# Mutating a minibinder against a Glomeraceae homing endonuclease

The surface this binder covers is a mostly helical patch on a homing endonuclease from Glomeraceae, where hydrophobic side chains lie among polar ones and a strand runs along one edge. The 68-residue minibinder meets it with its second and third helices.

Target sequence: MTRTYPCLTLLHSIWYLNGSKVIPASIFEDLTPVALALWAQGDGTKRNRGFTFNTQCFTLQQAVLLLNVLHIKFGLDCTIYYDRGKPLVHVRSNSMSTFRAIVYPYFHPSMLYKLQ

Starting binder: MSEIEKRGYRRLEEALKKLEKKYGKDPELEEELILQFDYLILFMEKANLKDEKEVDKHFDFAKKYVIN

Here is the predicted structure of the unmutated complex.
């Protein structure tokens, strides 16, 4: 019995395995533009400069791994931003045009305010 | 062995030496550094990344956050 659609299965693989956020080894393939857009809508925050993914449940090493996927696969210039001692992955302002171009086709209209 | 693998293992060896010099022997931290470099090698090979300076930047960035 299949309980998920392809998109929901990808999210489950990335974020909710075993009731915790565990980054699987296949993240490079699984983090498609659709998955990135879903992640940004669900866990992302527009900043005055750039965009931040809320990765507080991950260790620094895991956050860096996610940052590496964003940089290598999508060409996004990211850094680690600390909020209350927890590492967050931040897309720098110089990459926002690239980021918007990748995710915009898959954003719900009500969420477009996050990409401004 | 690919060029990315050769560069990655060379840089990993250098990073492991710096890790031991700074913190002493720490098998858990060594395992984390090895894991990060293994993933980086895999990702850059999957992306067919050819630019050696870009390859080096990725290893330097990961080293900075793991050792620091």
């Amino acid at each position: 019995m299949t309980r998920t659609y392809p998109c929901l299965t990808l999210l489950h693989s990335i974020w909710y395995l075993n009731g915790s956020k565990v980054i699987p080894a296949s993240i490079f393939e699984d983090l498609t533009p659709v998955a990135l857009a879903l992640w940004a809508q669900g866990d992302g925050t527009k900043r005055n400069r750039g965009f931040t993914f809320n990765t507080q449940c991950f260790t620094l090493q895991q956050a860096v791994l996610l940052l590496n996927v964003l940089h290598i696969k999508f060409g996004l210039d990211c850094t680690i931003y600390y909020d209350r001692g927890k590492p967050l992955v931040h897309v720098r302002s110089n990459s926002m045009s690239t980021f918007r171009a990748i995710v915009y086709p898959y954003f719900h209209p009500s969420m477009l305010y996050k990409l401004q | 062995m690919s060029e990315i693998e050769k560069r990655g293992y060379r840089r990993l060896e250098e990073a492991l030496k710096k890790l031991e010099k700074k913190y002493g022997k720490d098998p858990e931290l060594e395992e984390e550094l090895i894991l990060q470099f293994d993933y980086l090698i895999l990702f850059m090979e999957k992306a067919n990344l050819k630019d050696e300076k870009e390859v080096d930047k990725h290893f330097d960035f990961a080293k900075k956050y793991v050792i620091n």

Every structure and binding outcome here is a computer prediction, not a measurement. Each trial mutates the current lead, meaning the best design so far, and is compared with it.

## Trial 1: M44Y

M44, in binder helix 2, rests against target I72. Is M44Y likely to gain or lose affinity?

It is predicted to lose affinity, so the starting design stays. The variant cannot be placed reliably on the target, which leaves the cause open, though tyrosine may be too bulky and rigid for the space beside target I72.

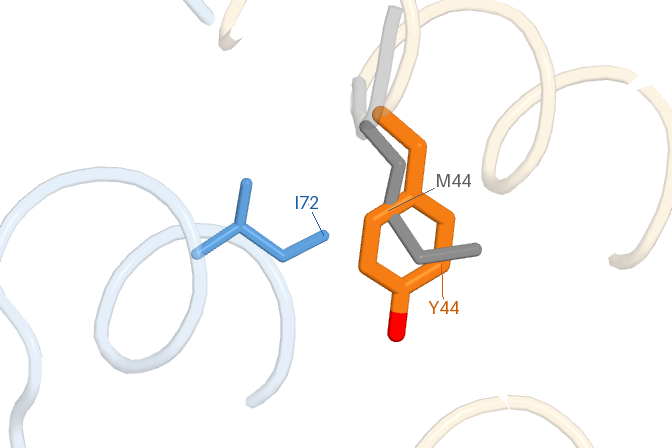
M44Y beside target I72, with the old side chain in gray, the new one in orange and the target in blue. These views use one predicted model apiece and draw its polar contacts as dashes; the text goes by what most predictions agree on, which may be fewer bonds.

## Trial 2: Y39V/Y65F

Y39 in binder helix 2 touches target A25 and L65, while Y65 in helix 3 touches target L60, V64 and I80. Could Y39V/Y65F boost binding?

No, predicted binding falls, and both mutations are dropped. No dependable bound structure emerges. Valine shortens one side chain and phenylalanine removes a hydroxyl from the other, and either could be responsible.

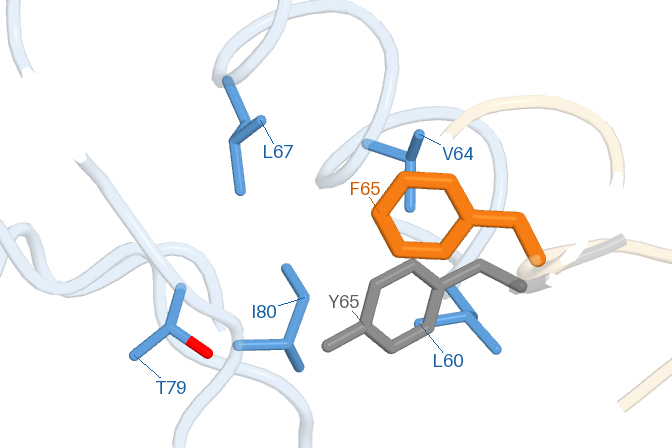
Y65F, laid onto the earlier design's pose, with target L60, V64, L67, T79 and I80.

## Trial 3: F43L/K46L

In binder helix 2, F43 nestles among target I27, F28, V69 and I72. Binder K46 lies against target F28 and forms a salt bridge with E29. Is F43L/K46L a stronger binder?

No, it is modelled as weaker and set aside. Its contacts are uncertain, but losing an aromatic ring, a complementary charge or both could explain the decline.

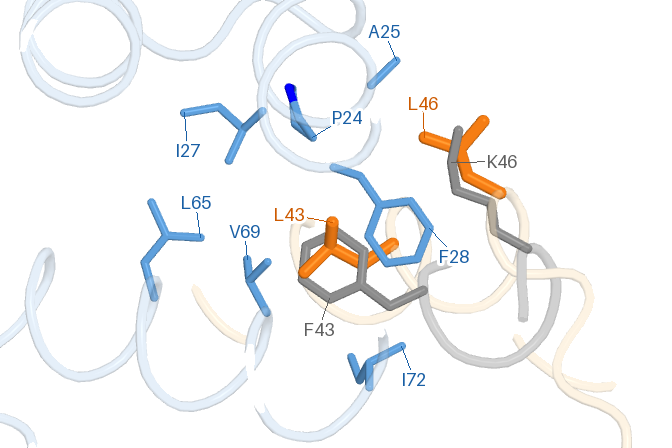
F43L/K46L with target P24, A25, I27, F28, L65, V69 and I72.

## Trial 4: F61R

F61, in binder helix 3, leans on target L67. True or false: with F61R, the design no longer binds as well as the current lead.

False; it is predicted to bind far better and becomes the current lead. R61 keeps target L67, reaches H71 and hydrogen-bonds to N68. Binder Y65 also gains hydrogen bonds to target T79 and the I80 backbone. Arginine probably suits this mixed surface because it offers both a hydrocarbon stem and a polar tip.

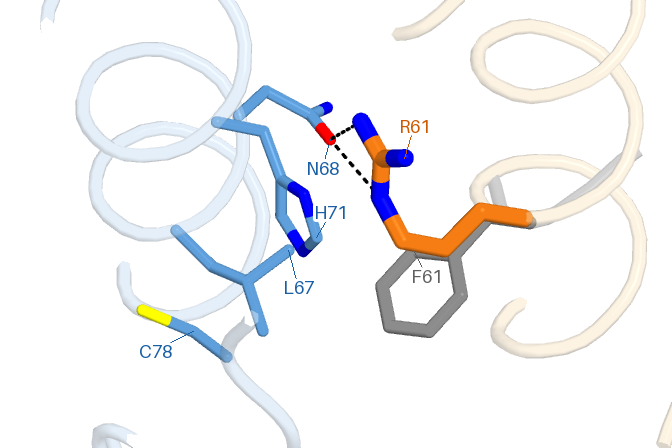
F61R with target L67, N68, H71 and C78.

## Trial 5: E32D/Y39T

In binder helix 2, E32 touches target Q61. Binder Y39 now contacts target P24, A25 and L65 and hydrogen-bonds to the I23 backbone. Is E32D/Y39T stronger than the current lead?

No, its computed binding is weaker, and it is not kept. D32 still touches target Q61 and adds a hydrogen bond to it, but T39 retains only target L65. Threonine's short reach is the likelier cause, although the pair does not isolate it.

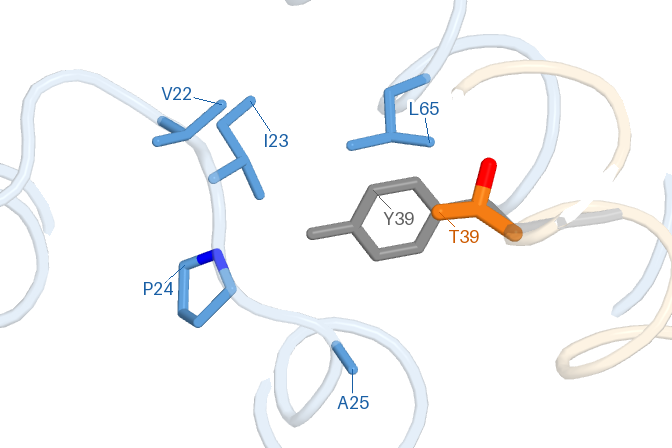
Y39T with target V22, I23, P24, A25 and L65.

## Trial 6: E30I

E30, in binder helix 2, has no lasting contact with the target. Should E30I raise or lower affinity?

Predicted affinity drops, so E30 stays. Isoleucine makes no lasting contact either, and the interface does not explain the result.

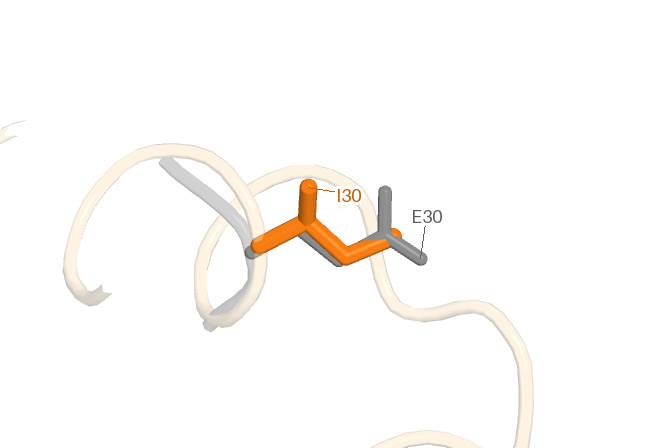
E30I, with no target residue close enough to draw.

## Trial 7: F43M/R61K

Binder F43 sits among target I27, F28, V69 and I72. Binder R61 touches target L67 and H71 and hydrogen-bonds to N68. Could F43M/R61K strengthen binding?

No, predicted binding falls sharply, and the current lead stands. The variant has no trustworthy placement. Methionine preserves hydrophobicity and lysine preserves charge, suggesting that side-chain shape or hydrogen-bonding geometry matters at one or both sites.

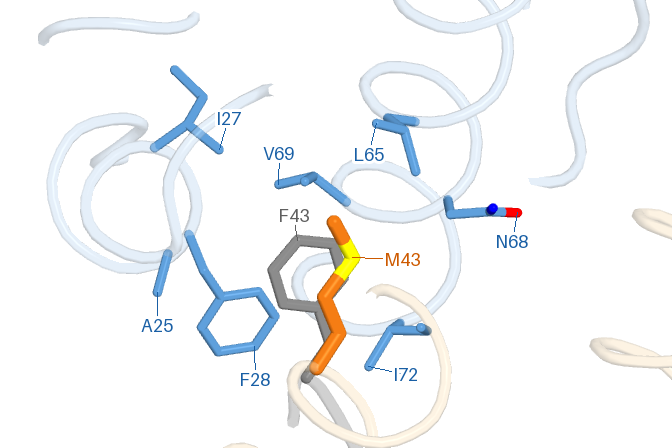
F43M with target A25, I27, F28, L65, N68, V69 and I72.

## Trial 8: D26N/E32H

D26 lies in a binder loop without consistently meeting the target, while E32 in helix 2 touches target Q61. Is D26N/E32H a stronger binder?

Yes, it is predicted to be stronger, and both mutations join F61R in the current lead. N26 gains no regular partner and H32 still touches target Q61, so the contacts do not explain the gain. Removing two negative charges may help, but neither mutation can be credited alone.

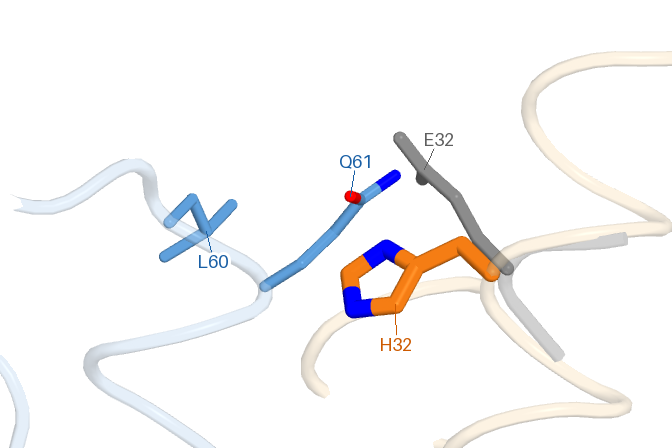
E32H with target L60 and Q61.

## Trial 9: A47L/H58Y

A47 in binder helix 2 only grazes target F28 and I72, and H58 in helix 3 rests on target H71 and I72. True or false: A47L/H58Y binds less well than the current lead.

True; it is predicted to bind far less well and is discarded. Its bound arrangement is unresolved. Both replacements are larger, so crowding around target I72 is one possibility.

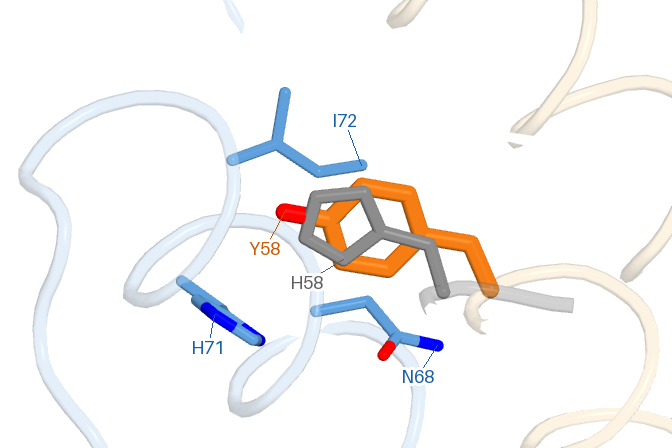
H58Y with target N68, H71 and I72.

## Trial 10: Q36V/F43L

Q36, in binder helix 2, touches target V64 and L65 and hydrogen-bonds to N68 and the Q61 backbone. Binder F43 contacts target I27, F28, V69 and I72. Is Q36V/F43L stronger than the current lead?

No, it is computed to be much weaker, and neither mutation is kept. There is no reliable complex to inspect. Valine cannot make glutamine's side-chain hydrogen bonds, and leucine may fill the hydrophobic patch less completely than phenylalanine.

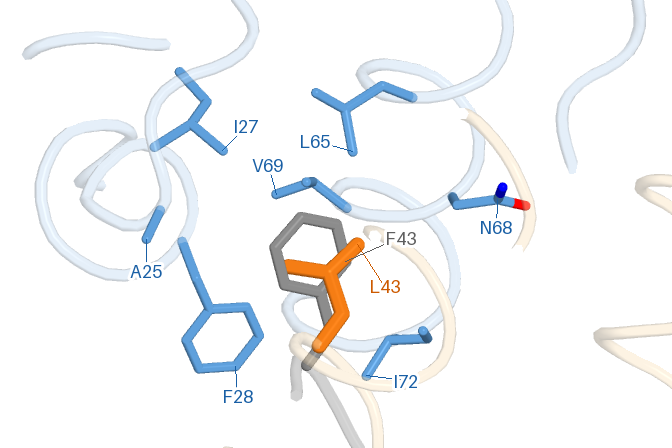
F43L with target A25, I27, F28, L65, N68, V69 and I72.

## Trial 11: Y9K/R61K

Y9, in binder helix 1, has no regular target partner, whereas binder R61 engages target L67, N68 and H71. Is Y9K/R61K likely to gain or lose affinity?

A large loss is predicted, so the current lead is unchanged. K9 finds no partner, and K61 merely brushes target H71 and D77. The binder shifts, gaining contacts with target L60 and I80 while losing others with Q61 and A25. Lysine may substitute poorly for arginine's broad tip, though Y9K could also disturb the binder's fold.

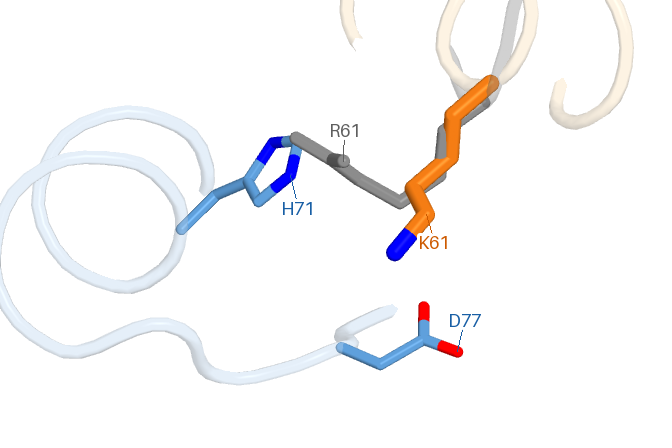
R61K with target H71 and D77, the old binder laid onto the new pose.

## Trial 12: H32L/K46H

Along binder helix 2, H32 touches target Q61, and K46 meets target F28 and pairs its charge with E29. Could H32L/K46H improve binding?

No, modelled binding is far weaker, and the pair is dropped. The variant's position on the target is uncertain. Histidine is shorter than lysine and usually neutral, so a lost salt bridge is plausible, but H32L may contribute too.

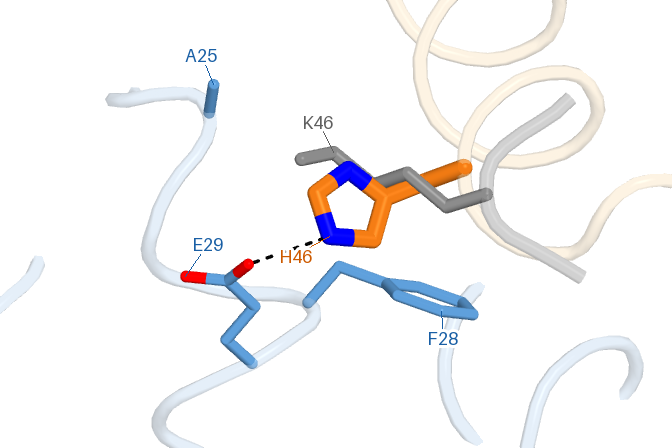
K46H with target A25, F28 and E29.

## Trial 13: E28K/Y65R

E28, in binder helix 2, makes no persistent target contact. Y65 in helix 3 touches target V64, L67 and I80 and hydrogen-bonds to T79 and the I80 backbone. Is E28K/Y65R a stronger binder?

Yes, predicted binding improves, and this becomes the current lead. K28 has no persistent contact, while R65 lies against target L67 and H71 and hydrogen-bonds to N68 and H71.

The binder also shifts. Its H32 leaves target Q61 for L60 and I80, and its L35 reaches target L60. Its Q36 releases the target Q61 backbone, and its Y39 leaves target A25. The new arrangement may outweigh what is lost, although the charge reversal at binder position 28 could also matter.

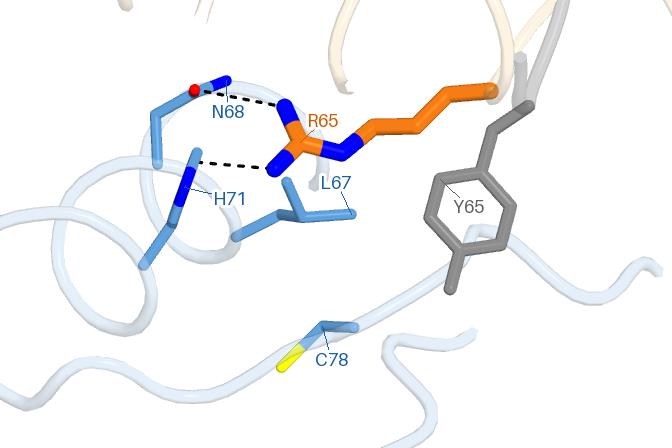
Y65R with target L67, N68, H71 and C78, the old binder laid onto the new pose.

## Trial 14: R61F/R65Y

In binder helix 3, R61 now touches target H71 and D77, while R65 engages target L67, N68 and H71. True or false: restoring the starting residues with R61F/R65Y weakens binding.

True, and the predicted loss is large, so both arginines stay. No convincing bound structure is found. The result fits a preference for long, positively charged hydrogen-bond donors here.

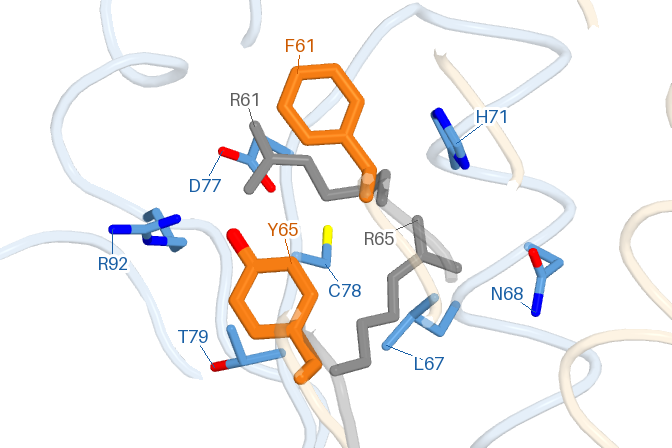
R61F/R65Y, laid onto the earlier design's pose, with target L67, N68, H71, D77, C78, T79 and R92.

## Trial 15: H32E/R65Y

Binder H32 rests on target L60 and I80, and binder R65 hydrogen-bonds to target N68 and H71. Is H32E/R65Y stronger than the current lead?

No, it is predicted to be weaker and is not adopted. The binder regains earlier contacts: E32 hydrogen-bonds to target Q61, and Y65 to target T79 and the I80 backbone. Meanwhile binder L35 loses target L60 and V64, and binder Q36 loses its bond to target N68. The older arrangement appears less favorable, though the two mutations' effects cannot be separated.

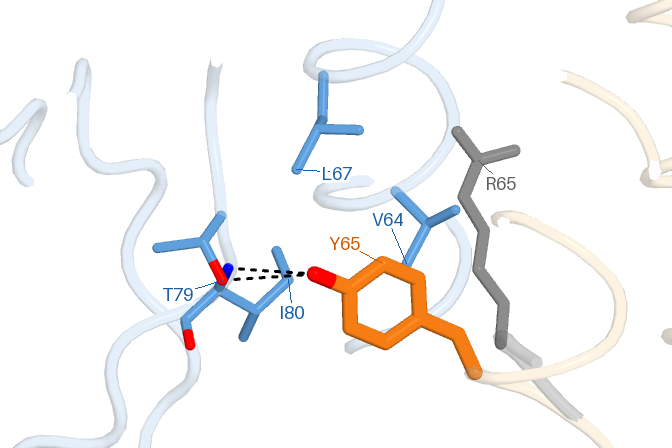
R65Y with target V64, L67, T79 and I80, the old binder laid onto the new pose.

## Trial 16: Q36D

Q36, in binder helix 2, touches target V64 and hydrogen-bonds to N68. Would Q36D gain or lose affinity?

It is expected to lose a great deal, so Q36 stays. D36 keeps both contacts, but binder R65 loses its hydrogen bonds to target N68 and H71, and binder H32 loses target L60. A shorter, negatively charged side chain may unsettle its neighbors, perhaps by drawing R65 away from its partners.

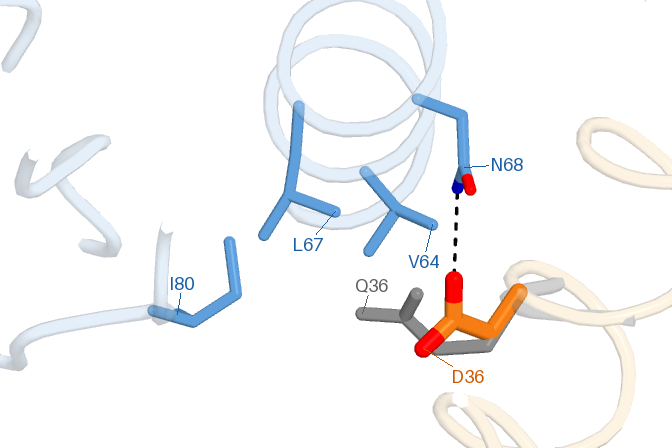
Q36D with target V64, L67, N68 and I80.

## Trial 17: H32K/L35T

In binder helix 2, H32 contacts target L60 and I80, and L35 covers target L60, Q61 and V64. Could H32K/L35T boost binding?

No, predicted binding drops steeply, and the current lead holds. Both new residues only skim target Q61. The binder shifts, and its Y39 loses target Q61 and V64, although other contacts form with target I27, E29 and N68. Poorer coverage of the hydrophobic surface around target L60 and V64 is a plausible cause.

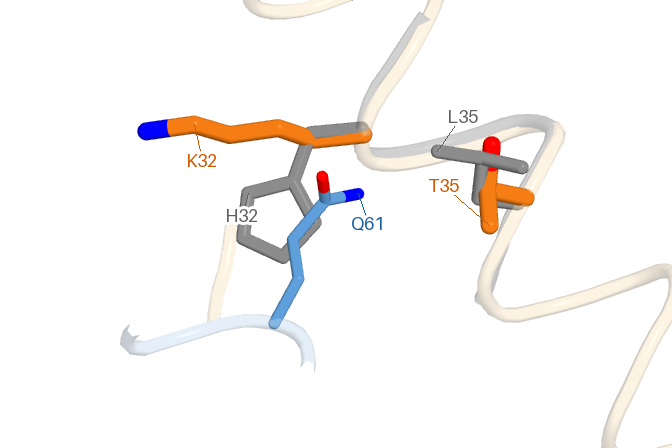
H32K/L35T with target Q61, the old binder laid onto the new pose.

## What this target wants from a binder

The best design comes from trial 13 and carries D26N/E28K/E32H/F61R/Y65R. It is predicted to bind far better than the start, with a confidently modelled interface.

Final binder: MSEIEKRGYRRLEEALKKLEKKYGKNPKLEEHLILQFDYLILFMEKANLKDEKEVDKHFDRAKKRVIN

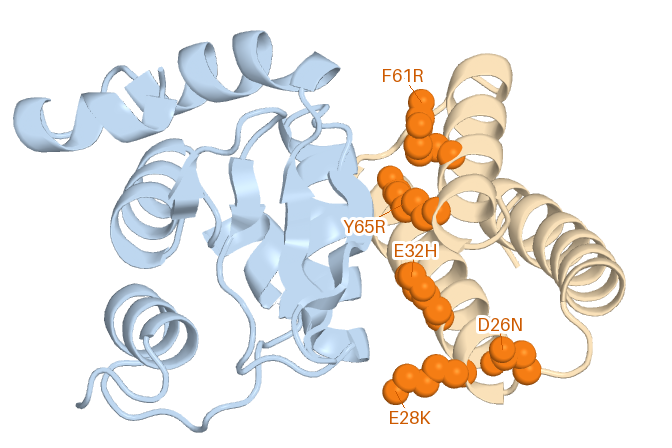
The whole final complex, with the target in pale blue, the binder in pale orange and side chains that differ from the start as orange spheres.

On binder helix 2, the predictions favor hydrophobic coverage: L35 over target L60 and V64, Y39 over target V64 and L65, and F43 among target F28, L65, V69 and I72. Binder L40 and M44 also cover target I72. Polar residues complete this face, with H32 against target L60 and I80, a neutral Q36 hydrogen-bonding to target N68, and a positive K46 opposite target E29.

On helix 3, they favor arginine at 61 and 65, which join binder H58 around target H71. R61 also reaches target D77, and R65 hydrogen-bonds to target N68. Only F61R shows its benefit in isolation.

The predictions argue directly against aspartate at binder position 36, tyrosine at 44 and, for unclear reasons, isoleucine at 30. Paired mutations add less certain cautions: avoid shrinking binder L35 or Y39, replacing F43, removing the charge of K46, enlarging A47 and H58 together, or treating lysine as equivalent to R61.